Scientist: The target is an ArnR1-like winged helix-turn-helix domain-containing protein from the TACK group.

Target sequence: MIFYLSVSPPERSLIIEVEGKSYELDWRRIAVLLALRWVRFNALPLARFQTIETDPGKLRALVEELKAMKLIEEFTVGRSSIIYLTEEGVKVAVKIENIARESRLLQEQLSSSGMNYKV

Starting minibinder: QVRLEPLTPEERRRLRRFFRELFAEFAEEAAEEDGEEGREVREAMIRTAADLMDLFGNNAVSQ

Predicted complex (target, then binder):
Amino acid sequence: MIFYLSVSPPERSLIIEVEGKSYELDWRRIAVLLALRWVRFNALPLARFQTIETDPGKLRALVEELKAMKLIEEFTVGRSSIIYLTEEGVKVAVKIENIARESRLLQEQLSSSGMNYKV
Amino acid sequence: QVRLEPLTPEERRRLRRFFRELFAEFAEEAAEEDGEEGREVREAMIRTAADLMDLFGNNAVSQ
């Protein structure tokens, strides 16, 4: 007998639309794009992302997905791998920054109109 | 309007650690190139990281 087991929780993802194209990005992919957006030349060694995803195979899969979306590119020199944002990747990263800022402003409005924080 | 489920505590710790390490490296570069521009960029990164944490429901679920 064959059985199927689904144990994954719902994936926490944001759907980003830029110029009519939609991207579904989870927190790890978003962290990659924002980190690249914030650093000089929009580029970082791949090894810097091991904190976000410690499994090398899963990190590679994450990178390959972002490359397939054309949001990043990768070049390798010897044993070193560098990833960087494409022009489209920059647009998506900027959109994410805007969404995060808009979410904060909304929460501030709700807090000032009747703040009731419970820890 | 976009809604996201909160990150787990472990996910939040890893995300926070990742940005803290990134900020530390950037702060070293800014210190070497001392100037108001470096300070403004660092502050913008910190604010955006905080906004990202809030976007993923960092304990703001109670309204």

Colleague: All structures and binding effects here are computed rather than measured.

Scientist: True or false: relative to the starting design, E5R, F18L, D51P and L52F would favor binding.

Colleague: False; they are predicted to disfavor it, so the start remains the parent, our best design so far. Neither design has a reliable placement on the target, so contacts can't explain this. Proline may disturb the binder's second helix, but its effect isn't isolated.

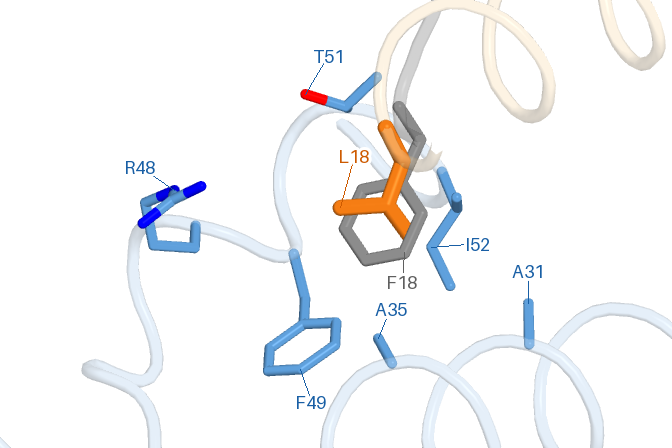
F18L, with the old side chain gray, the new one orange, and target residues including Ala31, Phe49 and Ile52 blue. Only one of the repeated predictions is pictured each time, with dashes for its possible hydrogen bonds; the text counts only contacts that most of the models share.

Scientist: How do L4Q and S62Q change binding?

Colleague: They erode predicted binding and are dropped. Both put polar glutamine in the binder's terminal loops, once in place of a hydrophobic leucine. With both complexes uncertain, the cause is unclear.

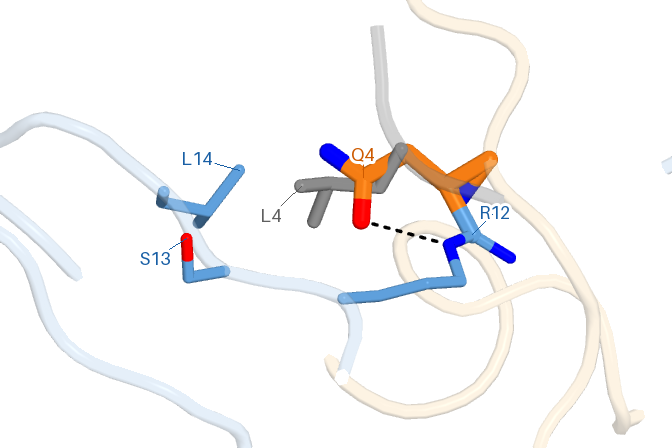
L4Q beside target Arg12, Ser13 and Leu14.

Scientist: Would R14H with F56W make binding worse or better?

Colleague: Worse, by prediction, so the parent stays. The binder's first helix loses a positive charge and its tail gains a larger aromatic ring, but there are no trustworthy contacts to compare.

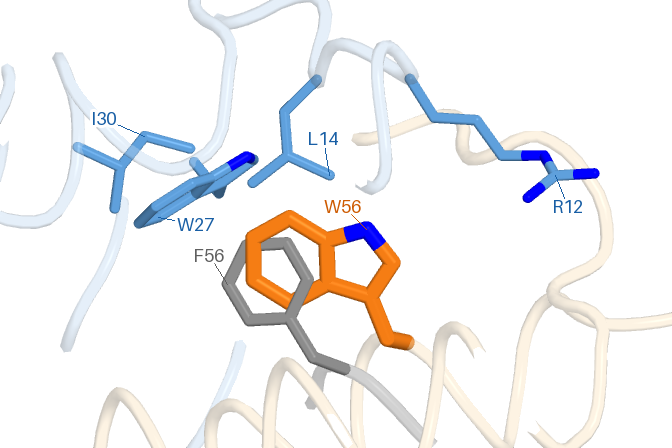
F56W with target Arg12, Leu14, Trp27 and Ile30.

Scientist: Were the binder to carry E5A and M45H, how would it fare?

Colleague: Likely far better, and this variant becomes the parent. A well-defined complex now appears: the backbone of binder Ala5 hydrogen-bonds to that of target Glu11, and His45, on the binder's second helix, rests against target Trp38. Removing a negative charge near target Glu11 may relieve repulsion, though neither mutation can be credited alone.

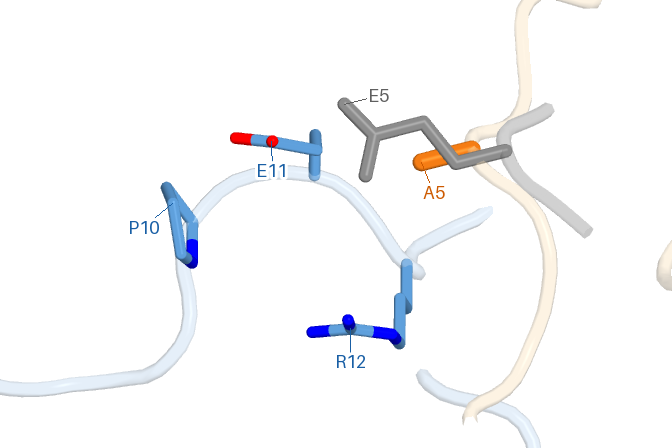
E5A beside target Pro10, Glu11 and Arg12.

Scientist: Does it bind better with L4N, L15W, L22E and L52W?

Colleague: No, it is predicted to be far worse, so we keep the parent. There, binder Leu4 meets target Ser13 and Leu14, Leu15 meets target Trp27, Leu22 meets target Ala35, and Leu52 meets target Ile30 and Leu34. The variant has no dependable placement. These largely hydrophobic contacts may tolerate neither polarity nor extra bulk, but the effects can't be separated.

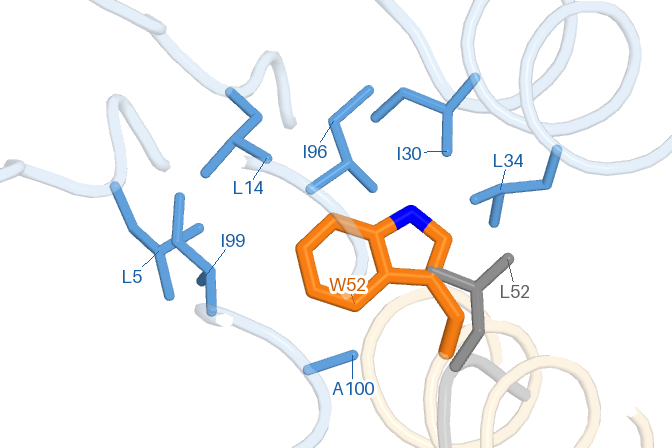
L52W among target Leu14, Ile30, Leu34 and Ala100.

Scientist: True or false: F18L alone would favor binding.

Colleague: False; it strongly disfavors modelled binding and is discarded. Phe18, on the binder's first helix, nestles among target Ala31, Ala35, Phe49, Thr51 and Ile52. With leucine, the complex becomes uncertain. Hydrophobicity alone seems insufficient: this pocket probably needs the reach and broad face of the ring.

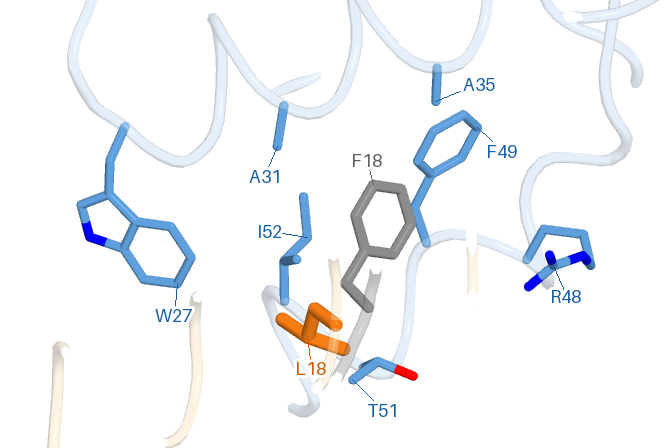
F18L laid onto the parent's pose, with target Ala31, Ala35, Phe49, Thr51 and Ile52.

Scientist: Briefly, what does R14F do to binding?

Colleague: It sharply erodes predicted binding, so binder Arg14 stays. That arginine lies near target Arg28, and removing a like charge might seem helpful, yet the variant loses its defined placement. The contacts don't explain this. Perhaps this first-helix position suits a long, flexible, charged side chain.

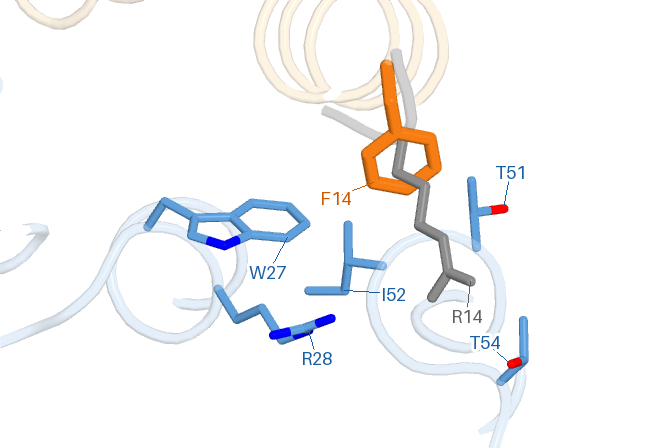
R14F laid onto the parent's pose, near target Trp27, Arg28 and Thr51.

Scientist: Hypothetically, would A5K, L7E, A49V and L52F make binding worse or better?

Colleague: Much worse in the prediction, and none is kept. In the parent, binder Ala5 bonds to target Glu11, Leu7 touches target Trp27, Ala49 touches target Trp38, and Leu52 touches target Ile30 and Leu34. The variant can't be placed reliably. A charge against Trp27 or crowding along the binder's second helix could be responsible.

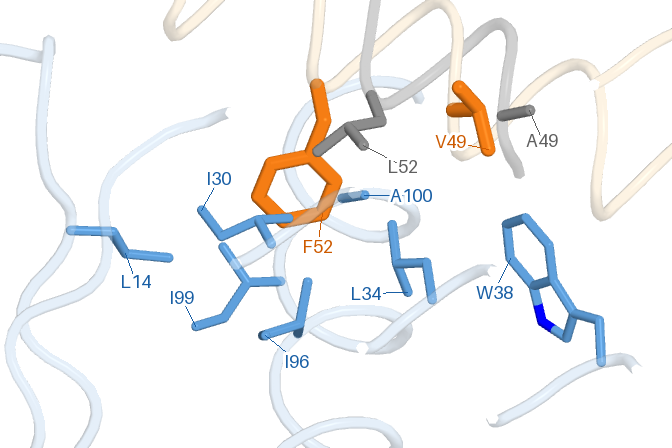
L52F and A49V with target Ile30, Leu34 and Trp38.

Scientist: How would a variant carrying T48R fare against the parent?

Colleague: Likely worse, so threonine stays. Binder Thr48 lies against target Trp38 and Glu97. Arginine keeps only Trp38, forming no salt bridge with the glutamate. Elsewhere, binder Phe19 gains target Ala31 and Ala35, and Leu22 gains target Leu44, while Phe18 loses target Ala31 and His45 loses target Trp38. The long side chain may shift the helices unfavorably, even though binder Arg47 is no longer near the like-charged target Arg104.

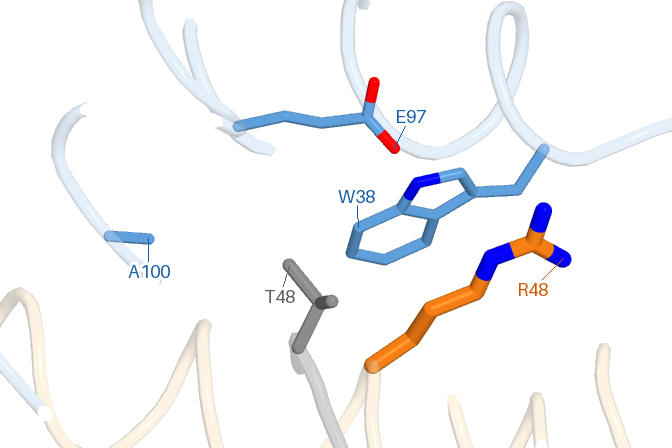
T48R with target Trp38, Glu97 and Ala100.

Scientist: Does the binder do better with F56W alone?

Colleague: Yes, predicted binding improves, making this the parent. Binder Phe56 touched target Trp27. Tryptophan keeps that contact, reaches target Ile30 and hydrogen-bonds to the backbone of target Arg12, while binder Leu4 gains target Glu11. The larger ring and its NH donor plausibly explain the gain. The earlier variant containing F56W also carried R14H and lacked E5A and M45H, so context seems to matter.

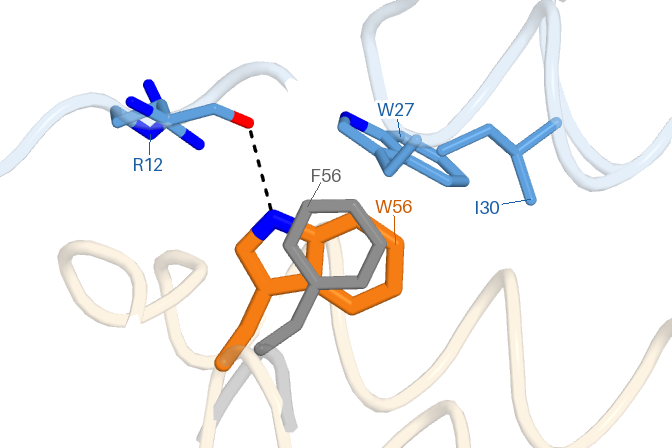
F56W with target Arg12, Trp27 and Ile30.

Scientist: True or false: D34G, G35D, H45M and L52V would favor binding.

Colleague: False; computed binding is about the same, and the parent stays. Binder positions 34 and 35 make no lasting target contact either way. Met45 meets target Trp38 as histidine did, suggesting histidine isn't essential. Val52 keeps target Leu34 and trades Ile30 for Ala100, which binder Leu55 now touches too. Binder Glu33 loses its salt bridge to target Arg40, so gains and losses may cancel.

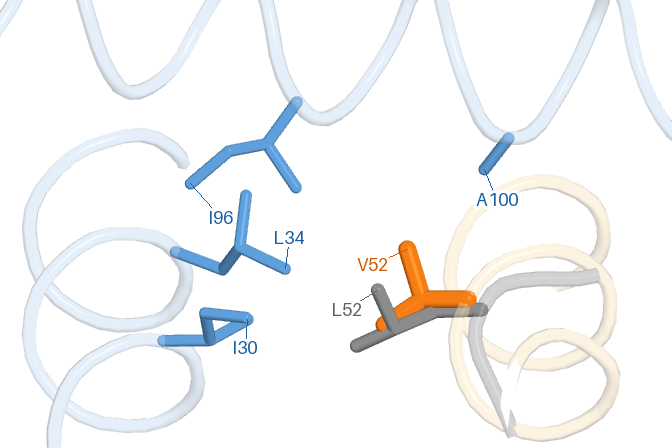
L52V among target Ile30, Leu34, Ile96 and Ala100.

Scientist: Explain briefly how E11M, R14T, L15M and F19Y change binding.

Colleague: They greatly weaken predicted binding and are dropped. All lie on the binder's first helix. In the parent, binder Glu11 forms a salt bridge with target Arg12 and hydrogen-bonds to target Trp27. Binder Leu15 also touches that ring, Arg14 grazes it, and Phe19 meets target Trp38. The variant has no clear binding arrangement. Methionine can't replace the salt bridge, but replacing Arg14 has already hurt by itself, so the blame is uncertain.

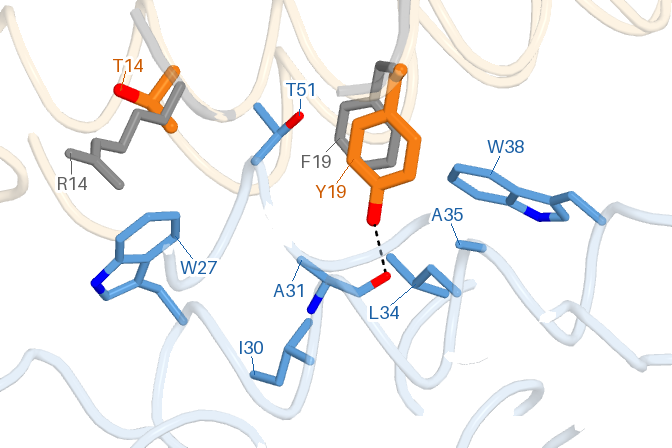
F19Y and R14T with target Trp27, Leu34, Trp38 and Thr51.

Scientist: Would R3K, A5G, F26A and L52V make binding worse or better?

Colleague: Better, by prediction, and this variant becomes the parent. Binder Lys3 only brushes target Pro10 and Gln107, as arginine did. Gly5 gives up contact with target Pro10 and Arg12 but keeps the backbone bond to target Glu11, which needs no side chain. Ala26 loses phenylalanine's contacts with target Trp38 and Val39. Val52 again trades target Ile30 for Ala100, joined by binder Leu55. Smaller side chains may let the helices settle closer, but L52V also appeared in a neutral variant, so it can't take sole credit.

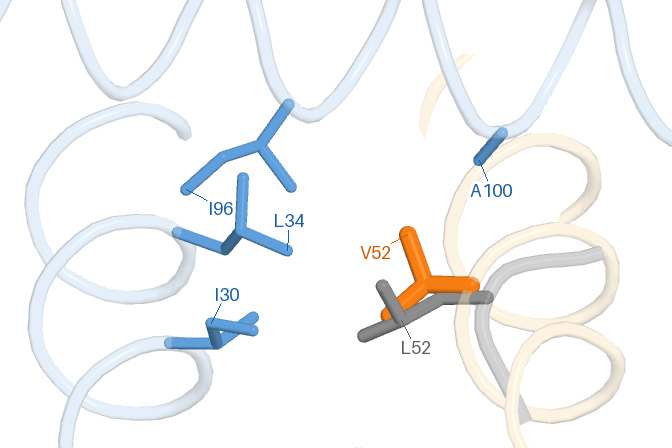
L52V with target Ile30, Leu34, Ile96 and Ala100.

Scientist: Were the binder to carry Q1H, how would it fare?

Colleague: Likely on par with the parent, which we keep. Binder Gln1 skims target Leu106, and histidine lies more fully against it. Added contact at a potentially mobile chain end may be worth little.

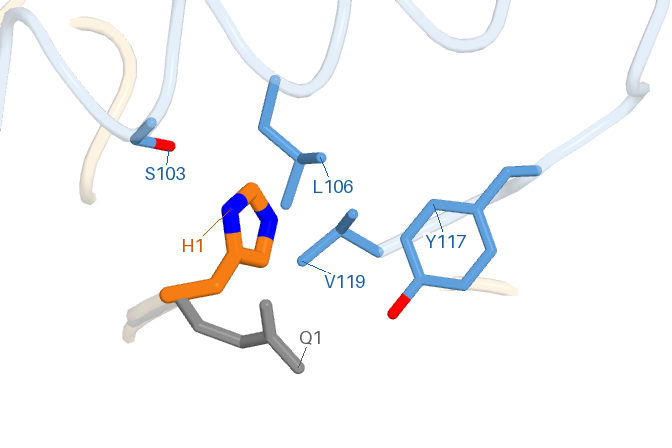
Q1H near target Ser103, Leu106, Tyr117 and Val119.

Scientist: Is binding better with R17K, F23Y, D51E and L55W?

Colleague: No, it is expected to be far worse, and the parent stands. There, binder Arg17 touches target Thr51, Phe23 touches target Trp38, and Asp51 and Leu55 meet target Ala100, with Asp51 also forming a salt bridge to target Arg104. The variant's placement is unresolved. Charges are preserved, so extra bulk near Ala100 or a hydroxyl beside Trp38 may be the trouble.

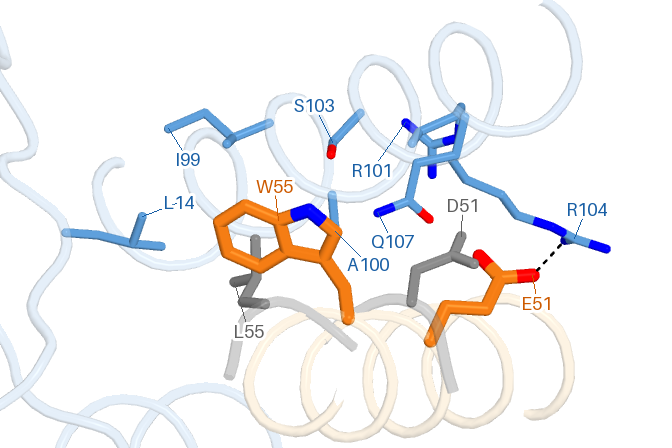
L55W and D51E with target Ile99, Ala100, Ser103 and Arg104.

Scientist: True or false: Q1R, K3R, D51Y and V52I would favor binding.

Colleague: False; they strongly disfavor predicted binding and aren't kept. Binder Gln1 and Lys3 hardly engage the target, whereas Asp51 pairs with target Arg104 and Val52 fits against target Leu34 and Ala100. No convincing complex emerges for the variant. Tyrosine removes the negative charge and adds bulk, making it a plausible but unproven cause.

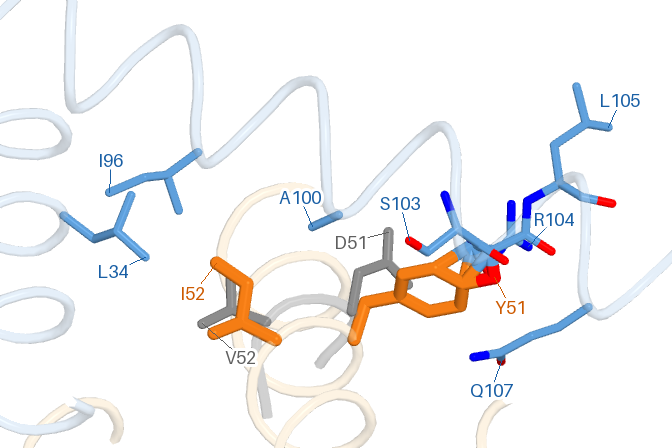
D51Y and V52I with target Leu34, Ile96, Ala100 and Arg104.

Scientist: How do E11R, F18L, D51G and L55E change binding?

Colleague: They severely erode modelled binding, so the parent stays. Binder Arg11 would face target Arg12 with a like charge, Gly51 can't form the salt bridge to target Arg104, and Glu55 puts a charge where leucine met target Ala100. The variant can't be positioned with confidence, so these are inferences. F18L, which removes the ring beside target Phe49, was already very damaging alone.

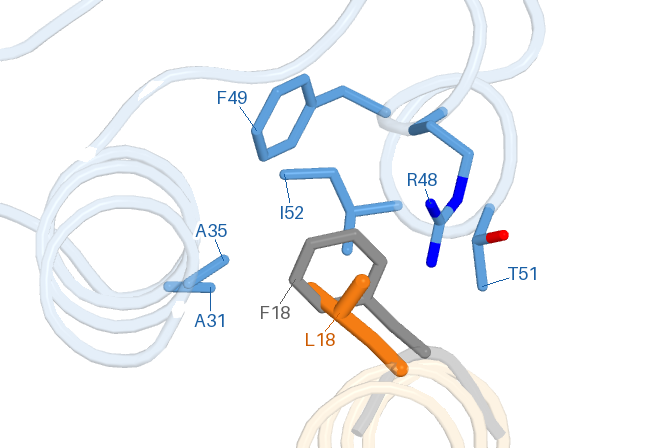
F18L among target Ala31, Ala35, Phe49, Thr51 and Ile52.

Scientist: Which design is best overall?

Colleague: The one carrying R3K, E5G, F26A, M45H, L52V and F56W relative to the start. It is predicted to bind far better, with a confidently modelled interface.

Final sequence: QVKLGPLTPEERRRLRRFFRELFAEAAEEAAEEDGEEGREVREAHIRTAADVMDLWGNNAVSQ

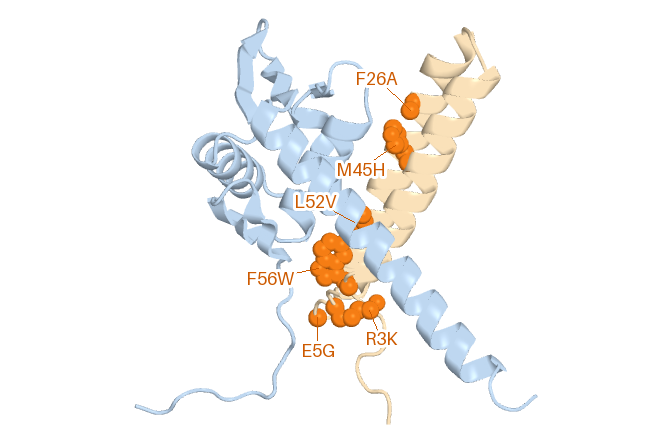
The final complex, with the target pale blue, the binder pale orange, and side chains that differ from the start as orange spheres.

Scientist: What does this target want from a binder?

Colleague: The predictions favor a closely fitted hydrophobic face edged with polar contacts. Single mutations give the clearest evidence: phenylalanine at binder position 18 for the pocket around target Ala31, Phe49 and Ile52, and tryptophan at 56 for target Trp27, Ile30 and the Arg12 backbone. They also favor binder Arg14 over phenylalanine and Thr48 over arginine.

The rest is inferred from contacts and grouped mutations. Binder Leu7 and Leu15 cover target Trp27, while binder Phe19, Phe23, Ala49 and histidine or methionine at 45 surround target Trp38. Alanine or glycine at binder position 5 suits the backbone pairing with target Glu11, and valine or leucine at 52 suits target Leu34. Binder Glu11 and Asp51 supply negative charges for target Arg12 and Arg104.

The predictions argue against removing those acids, putting charges on the hydrophobic face, or crowding binder positions 51, 52 and 55 with aromatic rings.